Engineer: The target is an Activator of Hsp90 ATPase homologue 1/2-like C-terminal domain-containing protein from a Gemmatimonadota bacterium, possibly just one domain of it.

Target sequence: MDEDVMDEKVISIEIGVPRHKVWDEITKTGRIQRAIYNSVLETNLVPGAKLRYYSPNHKRVFIVGEVVEVEAPARFAHTYRMTQWPDDEPTLVTWELEEISSGCRVTITHSGWTEAHKTKDRVTTGWTEILGLLKSELETGTIPFKWKVIYALMGAFMFALPKTTKKEEVDRLGW

Starting design, an 80-residue minibinder: SNYDDIDDMFDFIDAIADVLDNEPAFQSGDADEMYDNFDLFPDLGRKFTKKNGKSDLYPKGYKAALKALKKVVKEYADAQ

Predicted starting complex, target first:
């Protein structure tokens, strides 16, 4: 019955730019994505490839995963584990982009949550923030001043993050 | 796992964000007005340090955060 089915969260936003611009932003590698907390995506973007989101100076890795599906410019799926919470089992993130008359509908489906995951609400609230920032970045070329401040504060607190986020530790674990 | 220090960091960041959302000085786009109201942040830093006892995290984090905030406000004002 449905009680044993892994849980999921679905979040959508409409962004007033062509779908290919959304695709280029969410899949760009080696450069800062302001919409995703100033992280840097590194992956070969093919099914089976490892995937990481780094801090800007590459000294920390926040997300590790494996690419599951790439159908440019419409669909990008990858597994997801936060290195801050190394005991959480991997989950699955699916990006879906739909061309609409006013631009692009962007949908995140984050699935594979179980009762053992303690971080579901924090992570899924984060997707709402990320999609809003993606809209701001693509439609206006910037993010709100409040978020520039938040990012600066996150940078100032980087020294307090768990050692499990350090690149050396992530490499040692084979993640 | 237990991330009490991380949760306390986010509470501090959220308190700063609430000042930015609710104080007219930080809605103005005027750097001098923003700078005139920076003393709101030292009070928050003392409050969080007192609440969290003897942890060194918040005094160091507060100093780094204030420095970063002044830089971001200056950059924002210079772009206006």
């Amino acid at each position: 019955m449905d009680e044993d089915v892994m849980d999921e969260k679905v979040i959508s936003i409409e962004i007033g730019v062509p779908r290919h611009k959304v695709w280029d932003e969410i899949t760009k590698t080696g450069r800062i994505q302001r919409a995703i907390y100033n992280s840097v995506l590194e992956t070969n973007l093919v099914p089976g490839a490892k995937l990481r989101y780094y801090s800007p100076n590459h000294k920390r890795v926040f997300i590790v995963g494996e690419v599951v599906e790439v159908e440019a410019p419409a669909r990008f799926a990858h597994t997801y584990r936060m290195t801050q919470w190394p005991d959480d089992e991997p989950t699955l993130v699916t990006w879906e982009l739909e061309e609409i008359s006013s631009g692009c509908r962007v949908t995140i489906t984050h699935s594979g949550w179980t009762e053992a995951h303690k971080t579901k609400d924090r992570v899924t609230t984060g997707w709402t923030e990320i999609l809003g920032l993606l809209k701001s970045e693509l439609e206006t070329g910037t993010i709100p001043f409040k978020w520039k401040v938040i990012y600066a504060l996150m940078g100032a607190f980087m020294f307090a993050l768990p050692k499990t986020t350090k690149k050396e530790e992530v490499d040692r674990l084979g993640w | 796992s237990n991330y009490d220090d991380i949760d306390d960091m986010f509470d501090f960041i959220d308190a700063i964000a609430d000042v930015l959302d609710n104080e007219p000085a930080f809605q103005s786009g005027d750097a001098d007005e923003m700078y005139d109201n920076f003393d709101l942040f030292p009070d928050l830093g003392r409050k969080f340090t007192k609440k969290n006892g003897k942890s060194d995290l918040y005094p160091k984090g507060y100093k780094a955060a204030l420095k970063a905030l002044k830089k971001v406000v200056k950059e924002y004002a210079d772009a206006q």

How does it sit?

Analyst: Mainly against a hydrophobic, helical stretch of the target, from Phe145 to Phe159, which the binder's first and fourth helices cover. Binder Asp7 and Asp21 form salt bridges with target Arg122 and Lys146. Every structure and outcome here is computed rather than measured, with each effect resting on a model's rating of the predicted interface.

Engineer: What does Phe10→Leu/Ala17→Gln do to the binder?

Analyst: Phe10 rests on target Arg122, while Ala17 grazes target Lys146 and Ile150. The variant scores below the starting design, which remains the parent sequence. No reliable pose emerges, so there are no new contacts to read. Glutamine may be too large for its spot, but either mutation could be responsible.

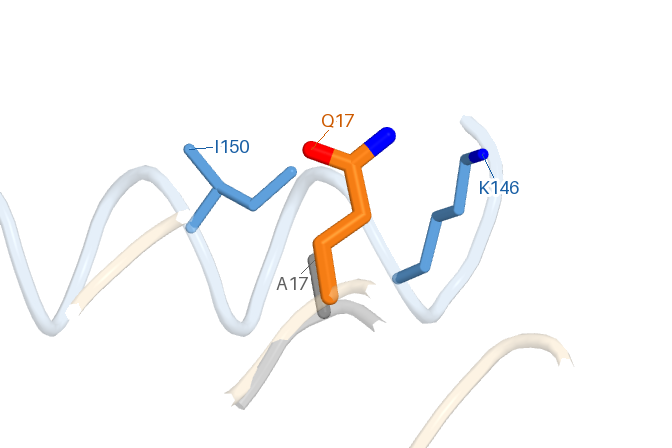
Ala17→Gln beside target Lys146 and Ile150, with the old side chain gray, the new one orange and target residues blue. The close-ups each come from a single predicted structure, whose polar contacts are dashed; the discussion ignores those that don't recur across predictions.

Engineer: And Ala17→Met/Ala65→Asp?

Analyst: Ala17 has that same light contact, and Ala65 lies against target Phe157. This pair comes out far behind in the prediction, again without a trustworthy pose. Methionine may crowd position 17, and aspartate would put a charge against an aromatic ring, where shedding its water is costly.

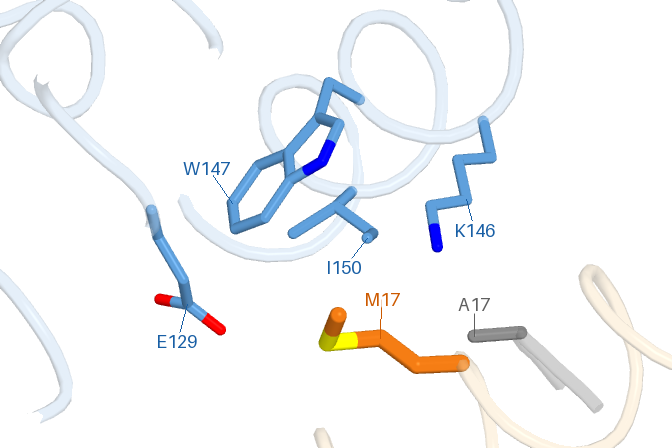
Ala17→Met with target Glu129, Lys146, Trp147 and Ile150.

Engineer: How about Ala17→Gly/Lys54→Phe?

Analyst: Ala17 skims target Lys146 and Ile150, and Lys54 has no steady target contact. The variant scores above the start and becomes the parent sequence. Gly17 still skims those residues, and Phe54 finds no steady partner. The pose shifts: binder Ile6 gains a backbone hydrogen bond with target Ala160, while Asp7 loses its salt bridge. A small residue at 17 may let the helix settle differently, though neither mutation is isolated.

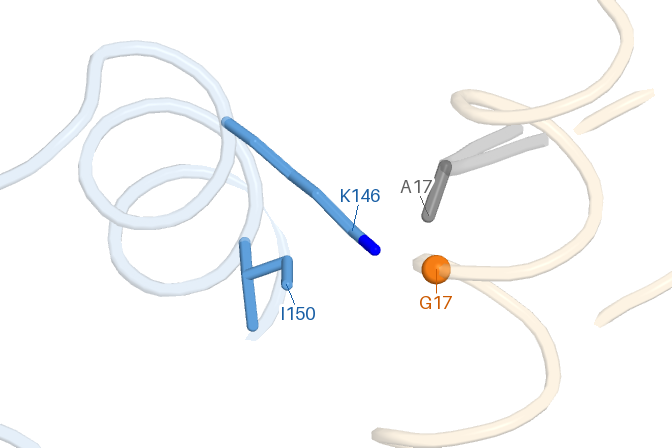
Ala17→Gly beside target Lys146 and Ile150.

Engineer: What happens with Phe41→Leu/Leu57→Lys?

Analyst: In the parent sequence, Phe41 touches target Leu153 and Leu57 touches target Phe159. The variant comes out behind in the prediction and is set aside. Neither new residue holds a steady contact, the pose moves, and binder Ile6 loses its backbone hydrogen bond. Giving up two hydrophobic contacts is a plausible cause.

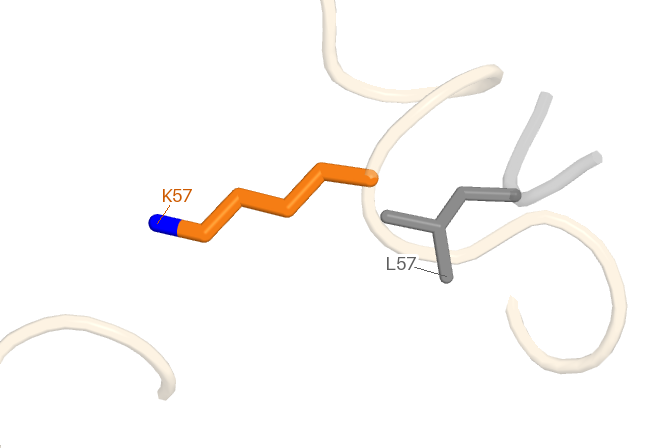
Leu57→Lys, with the old binder laid onto the new pose and no target residue close enough to draw.

Engineer: And Leu57→Lys/Tyr62→Lys?

Analyst: Leu57 sits on target Phe159, whereas Tyr62 has no lasting partner on the target. This variant scores far above the parent sequence and replaces it. Lys57 keeps the Phe159 contact, as lysine's long hydrocarbon stem allows, and Lys62 brushes target Phe157. Binder Thr49 and Phe54 now meet Phe159, and binder Phe48 meets target Ala160, although Ile6 lets go of that loop. The wider packing may explain the gain. Since Lys57 also appears in the previous variant, its effect may depend on the accompanying mutation.

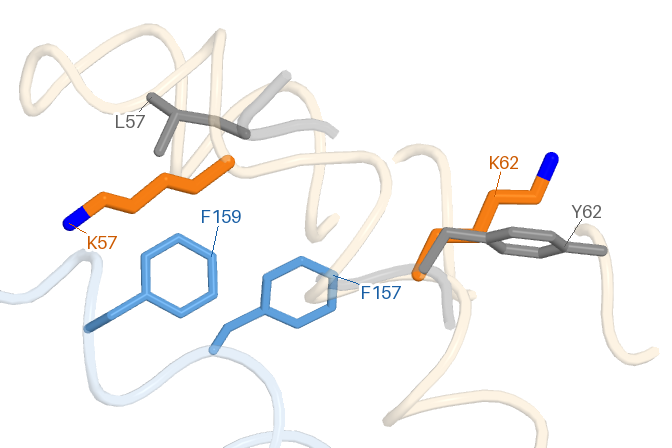
Leu57→Lys/Tyr62→Lys with target Phe157 and Phe159.

Engineer: What about Ser55→Ala/Ala64→Ile?

Analyst: Ser55 makes no steady target contact, and Ala64 sits against target Ala156. The prediction puts this variant far behind. Ala55 stays uninvolved, while Ile64 reaches target Ala156, Phe157 and Phe159. The pose shifts, and binder Thr49 loses both phenylalanines. The branched side chain may wedge apart surfaces that alanine lets close.

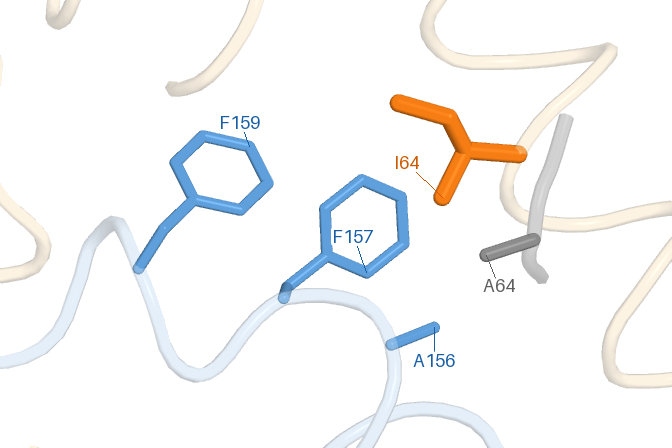
Ala64→Ile with target Ala156, Phe157 and Phe159.

Engineer: And Asp7→Lys/Ala64→Ile?

Analyst: Asp7 has no stable target partner in this parent sequence, and Ala64 touches target Ala156. The variant scores far below. Lys7 only grazes target Gln84 and Pro162. Ile64 makes the same contacts as before, while binder Phe41, Phe48 and Thr49 lose packing. Two large drops sharing Ile64 suggest that bulk here costs more than it adds.

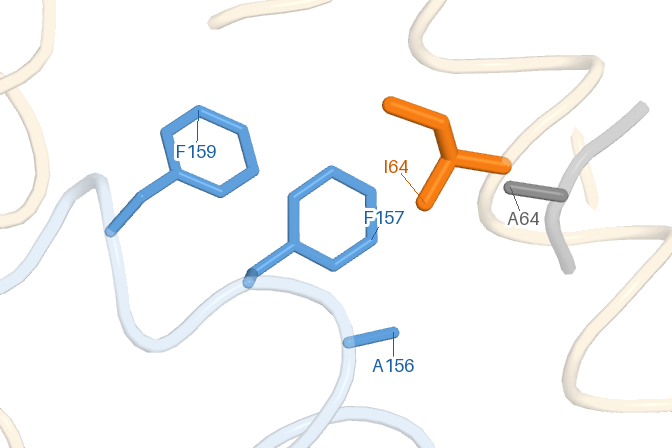
Ala64→Ile with target Ala156, Phe157 and Phe159, the old binder laid onto the new pose.

Engineer: How does Glu33→Leu/Ala68→Ser fare?

Analyst: Glu33 doesn't steadily touch the target, and Ala68 lies on target Ala152. The scores are about level, so the parent sequence stays. Leu33 gains no partner and Ser68 keeps Ala152, though binder Ala65 loses target Phe157. Serine is probably small enough to fit where alanine does.

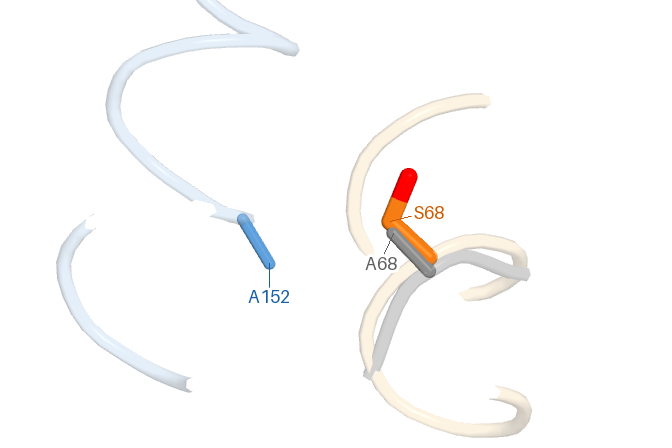
Ala68→Ser against target Ala152.

Engineer: What does Phe41→Leu/Phe48→Tyr do?

Analyst: Phe41 covers target Val149 and Leu153, and Phe48 contacts target Ala160. The variant comes out far behind in the prediction. Both replacements lose steady contact, the pose changes, and binder Thr49 and Phe54 leave target Phe159. Both variants containing Leu41 fall behind, so leucine may lack the reach of the ring it replaces.

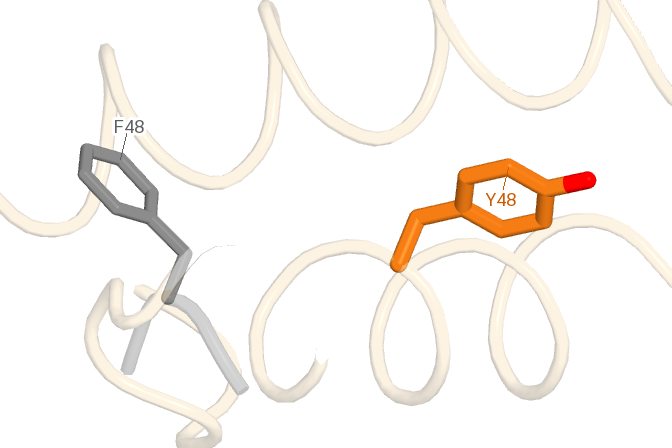
Phe48→Tyr, with the old binder laid onto the new pose and no target residue near enough to show.

Engineer: And Asp5→Asn/Phe10→Asp?

Analyst: Asp5 has no steady target contact, but Phe10 nestles among target Tyr37, Met82, Trp85 and Arg122. The variant scores about the same and is not adopted. Asn5 stays unengaged, and Asp10 retains only Arg122. Binder Asp8 gains a salt bridge to that arginine as binder Asp14 loses one. The contacts don't explain why losing the ring costs so little.

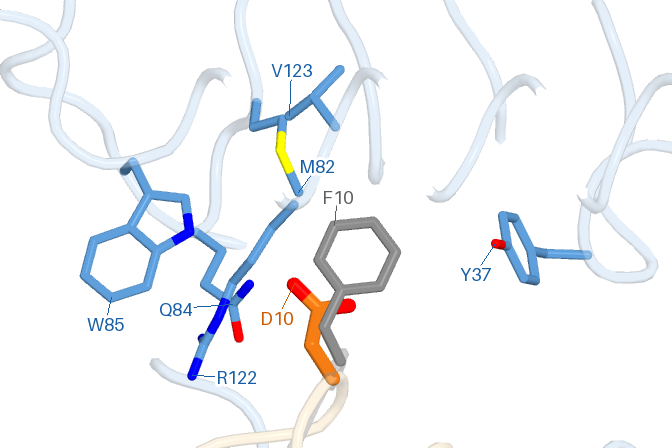
Phe10→Asp with target Tyr37, Met82, Gln84, Trp85, Arg122 and Val123.

Engineer: How about Lys57→Arg/Tyr76→Val?

Analyst: Lys57 rests on target Phe159, and Tyr76 on target Phe145. This pair scores far below the parent sequence. Both new residues keep those partners, yet binder Phe48, Thr49 and Leu69 lose packing as Ile6 regains its backbone hydrogen bond. Valine may cover Phe145 less well, or arginine's broad tip may disturb the packing around Phe159. The two can't be separated.

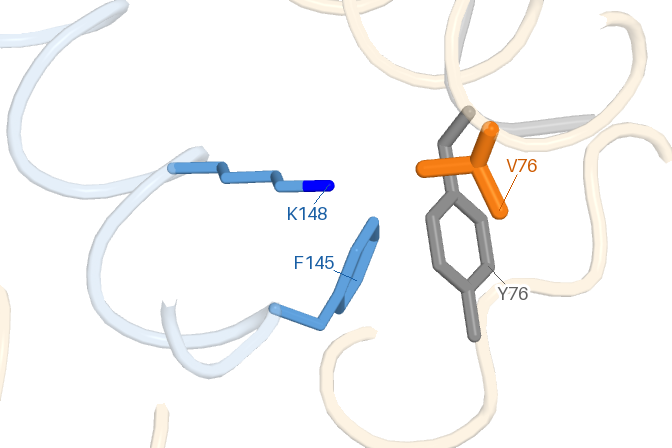
Tyr76→Val with target Phe145 and Lys148, the old binder laid onto the new pose.

Engineer: What happens with Asp8→Thr/Phe10→Asp?

Analyst: Asp8 touches target Trp85, and Phe10 has its cluster of target Tyr37, Met82, Trp85 and Arg122. The prediction comes out roughly even, leaving the parent sequence in place. Thr8 has no steady contact, while Asp10 forms a salt bridge with Arg122. That pairing may offset the lost packing, but Asp10 is also tolerated without it, so this edge may simply be forgiving.

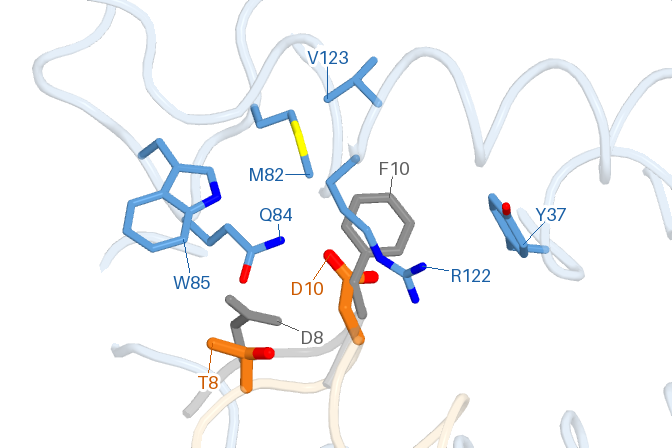
Asp8→Thr/Phe10→Asp with target Tyr37, Met82, Gln84, Trp85, Arg122 and Val123.

Engineer: And Phe48→Tyr/Val72→Leu?

Analyst: Phe48 meets target Ala160, and Val72 meets target Phe145 and Lys148. The variant scores about level, so it isn't carried forward. Tyr48 keeps Ala160 and adds target Phe157, while Leu72 trades Phe145 for target Val149. Binder Ala65, Leu69 and Val73 lose contacts, so gains and losses may cancel. Tolerance of Tyr48 here points toward Leu41 as the trouble in their earlier pairing.

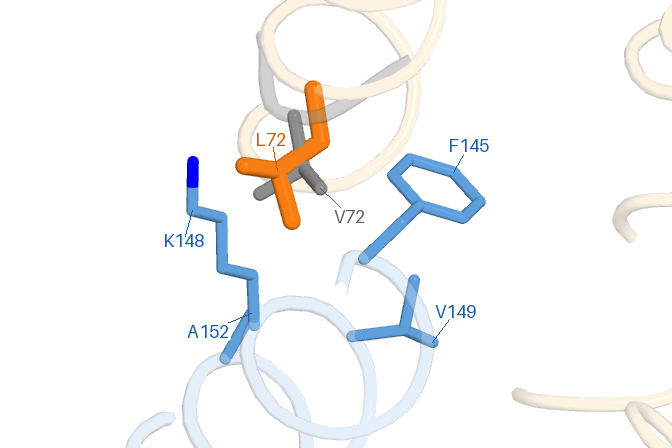
Val72→Leu with target Phe145, Lys148, Val149 and Ala152.

Engineer: What about Phe12→Tyr/Ile16→Phe?

Analyst: Phe12 lies against target Leu153 and Phe157, and Ile16 against target Ile150 and Leu153. The variant lands far behind in the prediction, with no dependable pose. Both positions face the middle of the hydrophobic patch, where an added hydroxyl could be stranded and a larger ring could clash. Either might be enough.

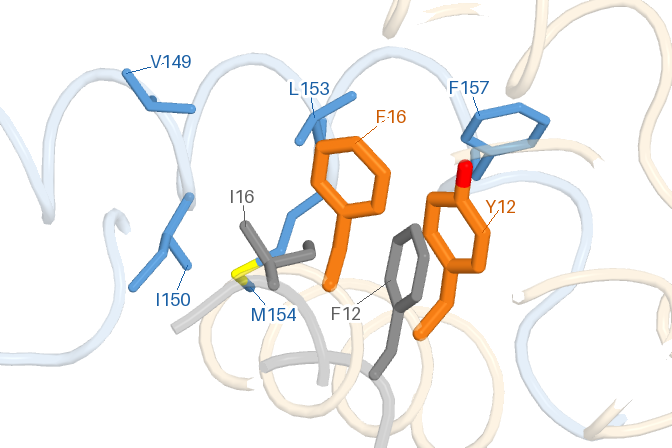
Phe12→Tyr/Ile16→Phe laid onto the earlier design's pose, with target Val149, Ile150, Leu153, Met154 and Phe157.

Engineer: And Gly45→Gln/Ala65→Trp?

Analyst: Gly45 just brushes target Phe157, and Ala65 sits against it. This variant scores far below the parent sequence. Trp65 still touches Phe157, but Gln45 has no steady contact. The pose shifts, and binder Met9, Phe10 and Phe41 lose packing. The small original residues probably leave room for the target's ring, which larger ones take away.

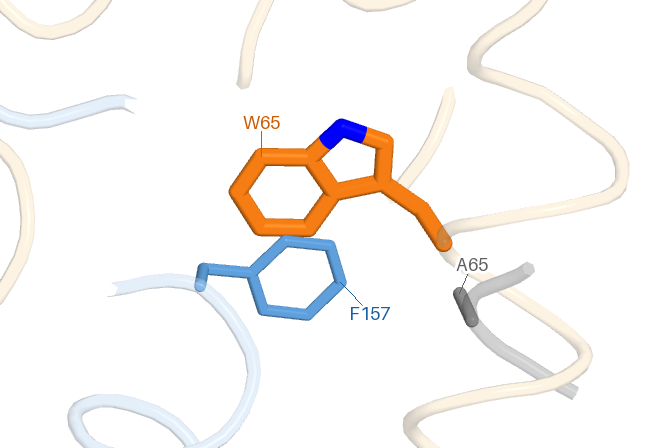
Ala65→Trp with target Phe157, the old binder laid onto the new pose.

Engineer: Which design is best overall?

Analyst: The one carrying Ala17→Gly/Lys54→Phe/Leu57→Lys/Tyr62→Lys. It scores far above the start and has a confidently predicted interface, though whether it really binds is unknown.

Final sequence: SNYDDIDDMFDFIDAIGDVLDNEPAFQSGDADEMYDNFDLFPDLGRKFTKKNGFSDKYPKGKKAALKALKKVVKEYADAQ

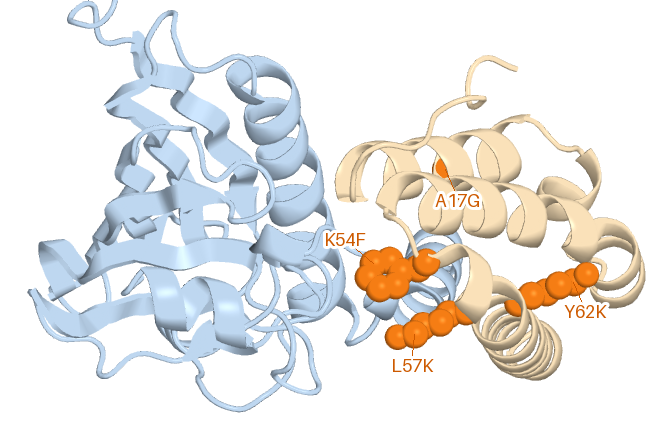
The whole final complex, with the target pale blue, the binder pale orange and side chains that differ from the start as orange spheres.

Engineer: So what does this target want from a binder?

Analyst: The predictions favor close hydrophobic coverage of its helix from Phe145 to Phe157 and the loop just beyond. Binder Phe12, Ile13, Ile16 and Phe41 cover target Val149, Ile150, Leu153 and Phe157 between them, with binder Tyr76 on target Phe145. Binder Phe48, Thr49, Phe54 and the stem of Lys57 wrap target Phe159 and Ala160. At the rim, binder Asp14 and Asp21 pair with target Arg122 and Lys146.

They also favor small side chains at binder positions 17, 45, 64 and 65, while position 10 tolerates aspartate, 48 tyrosine, 68 serine and 72 leucine. They disfavor enlarging those small residues, trimming the rings at 41 and 76, adding bulk at 12 and 16, or placing a charge at 65. Because the mutations come in pairs, each of these single-position lessons is an inference.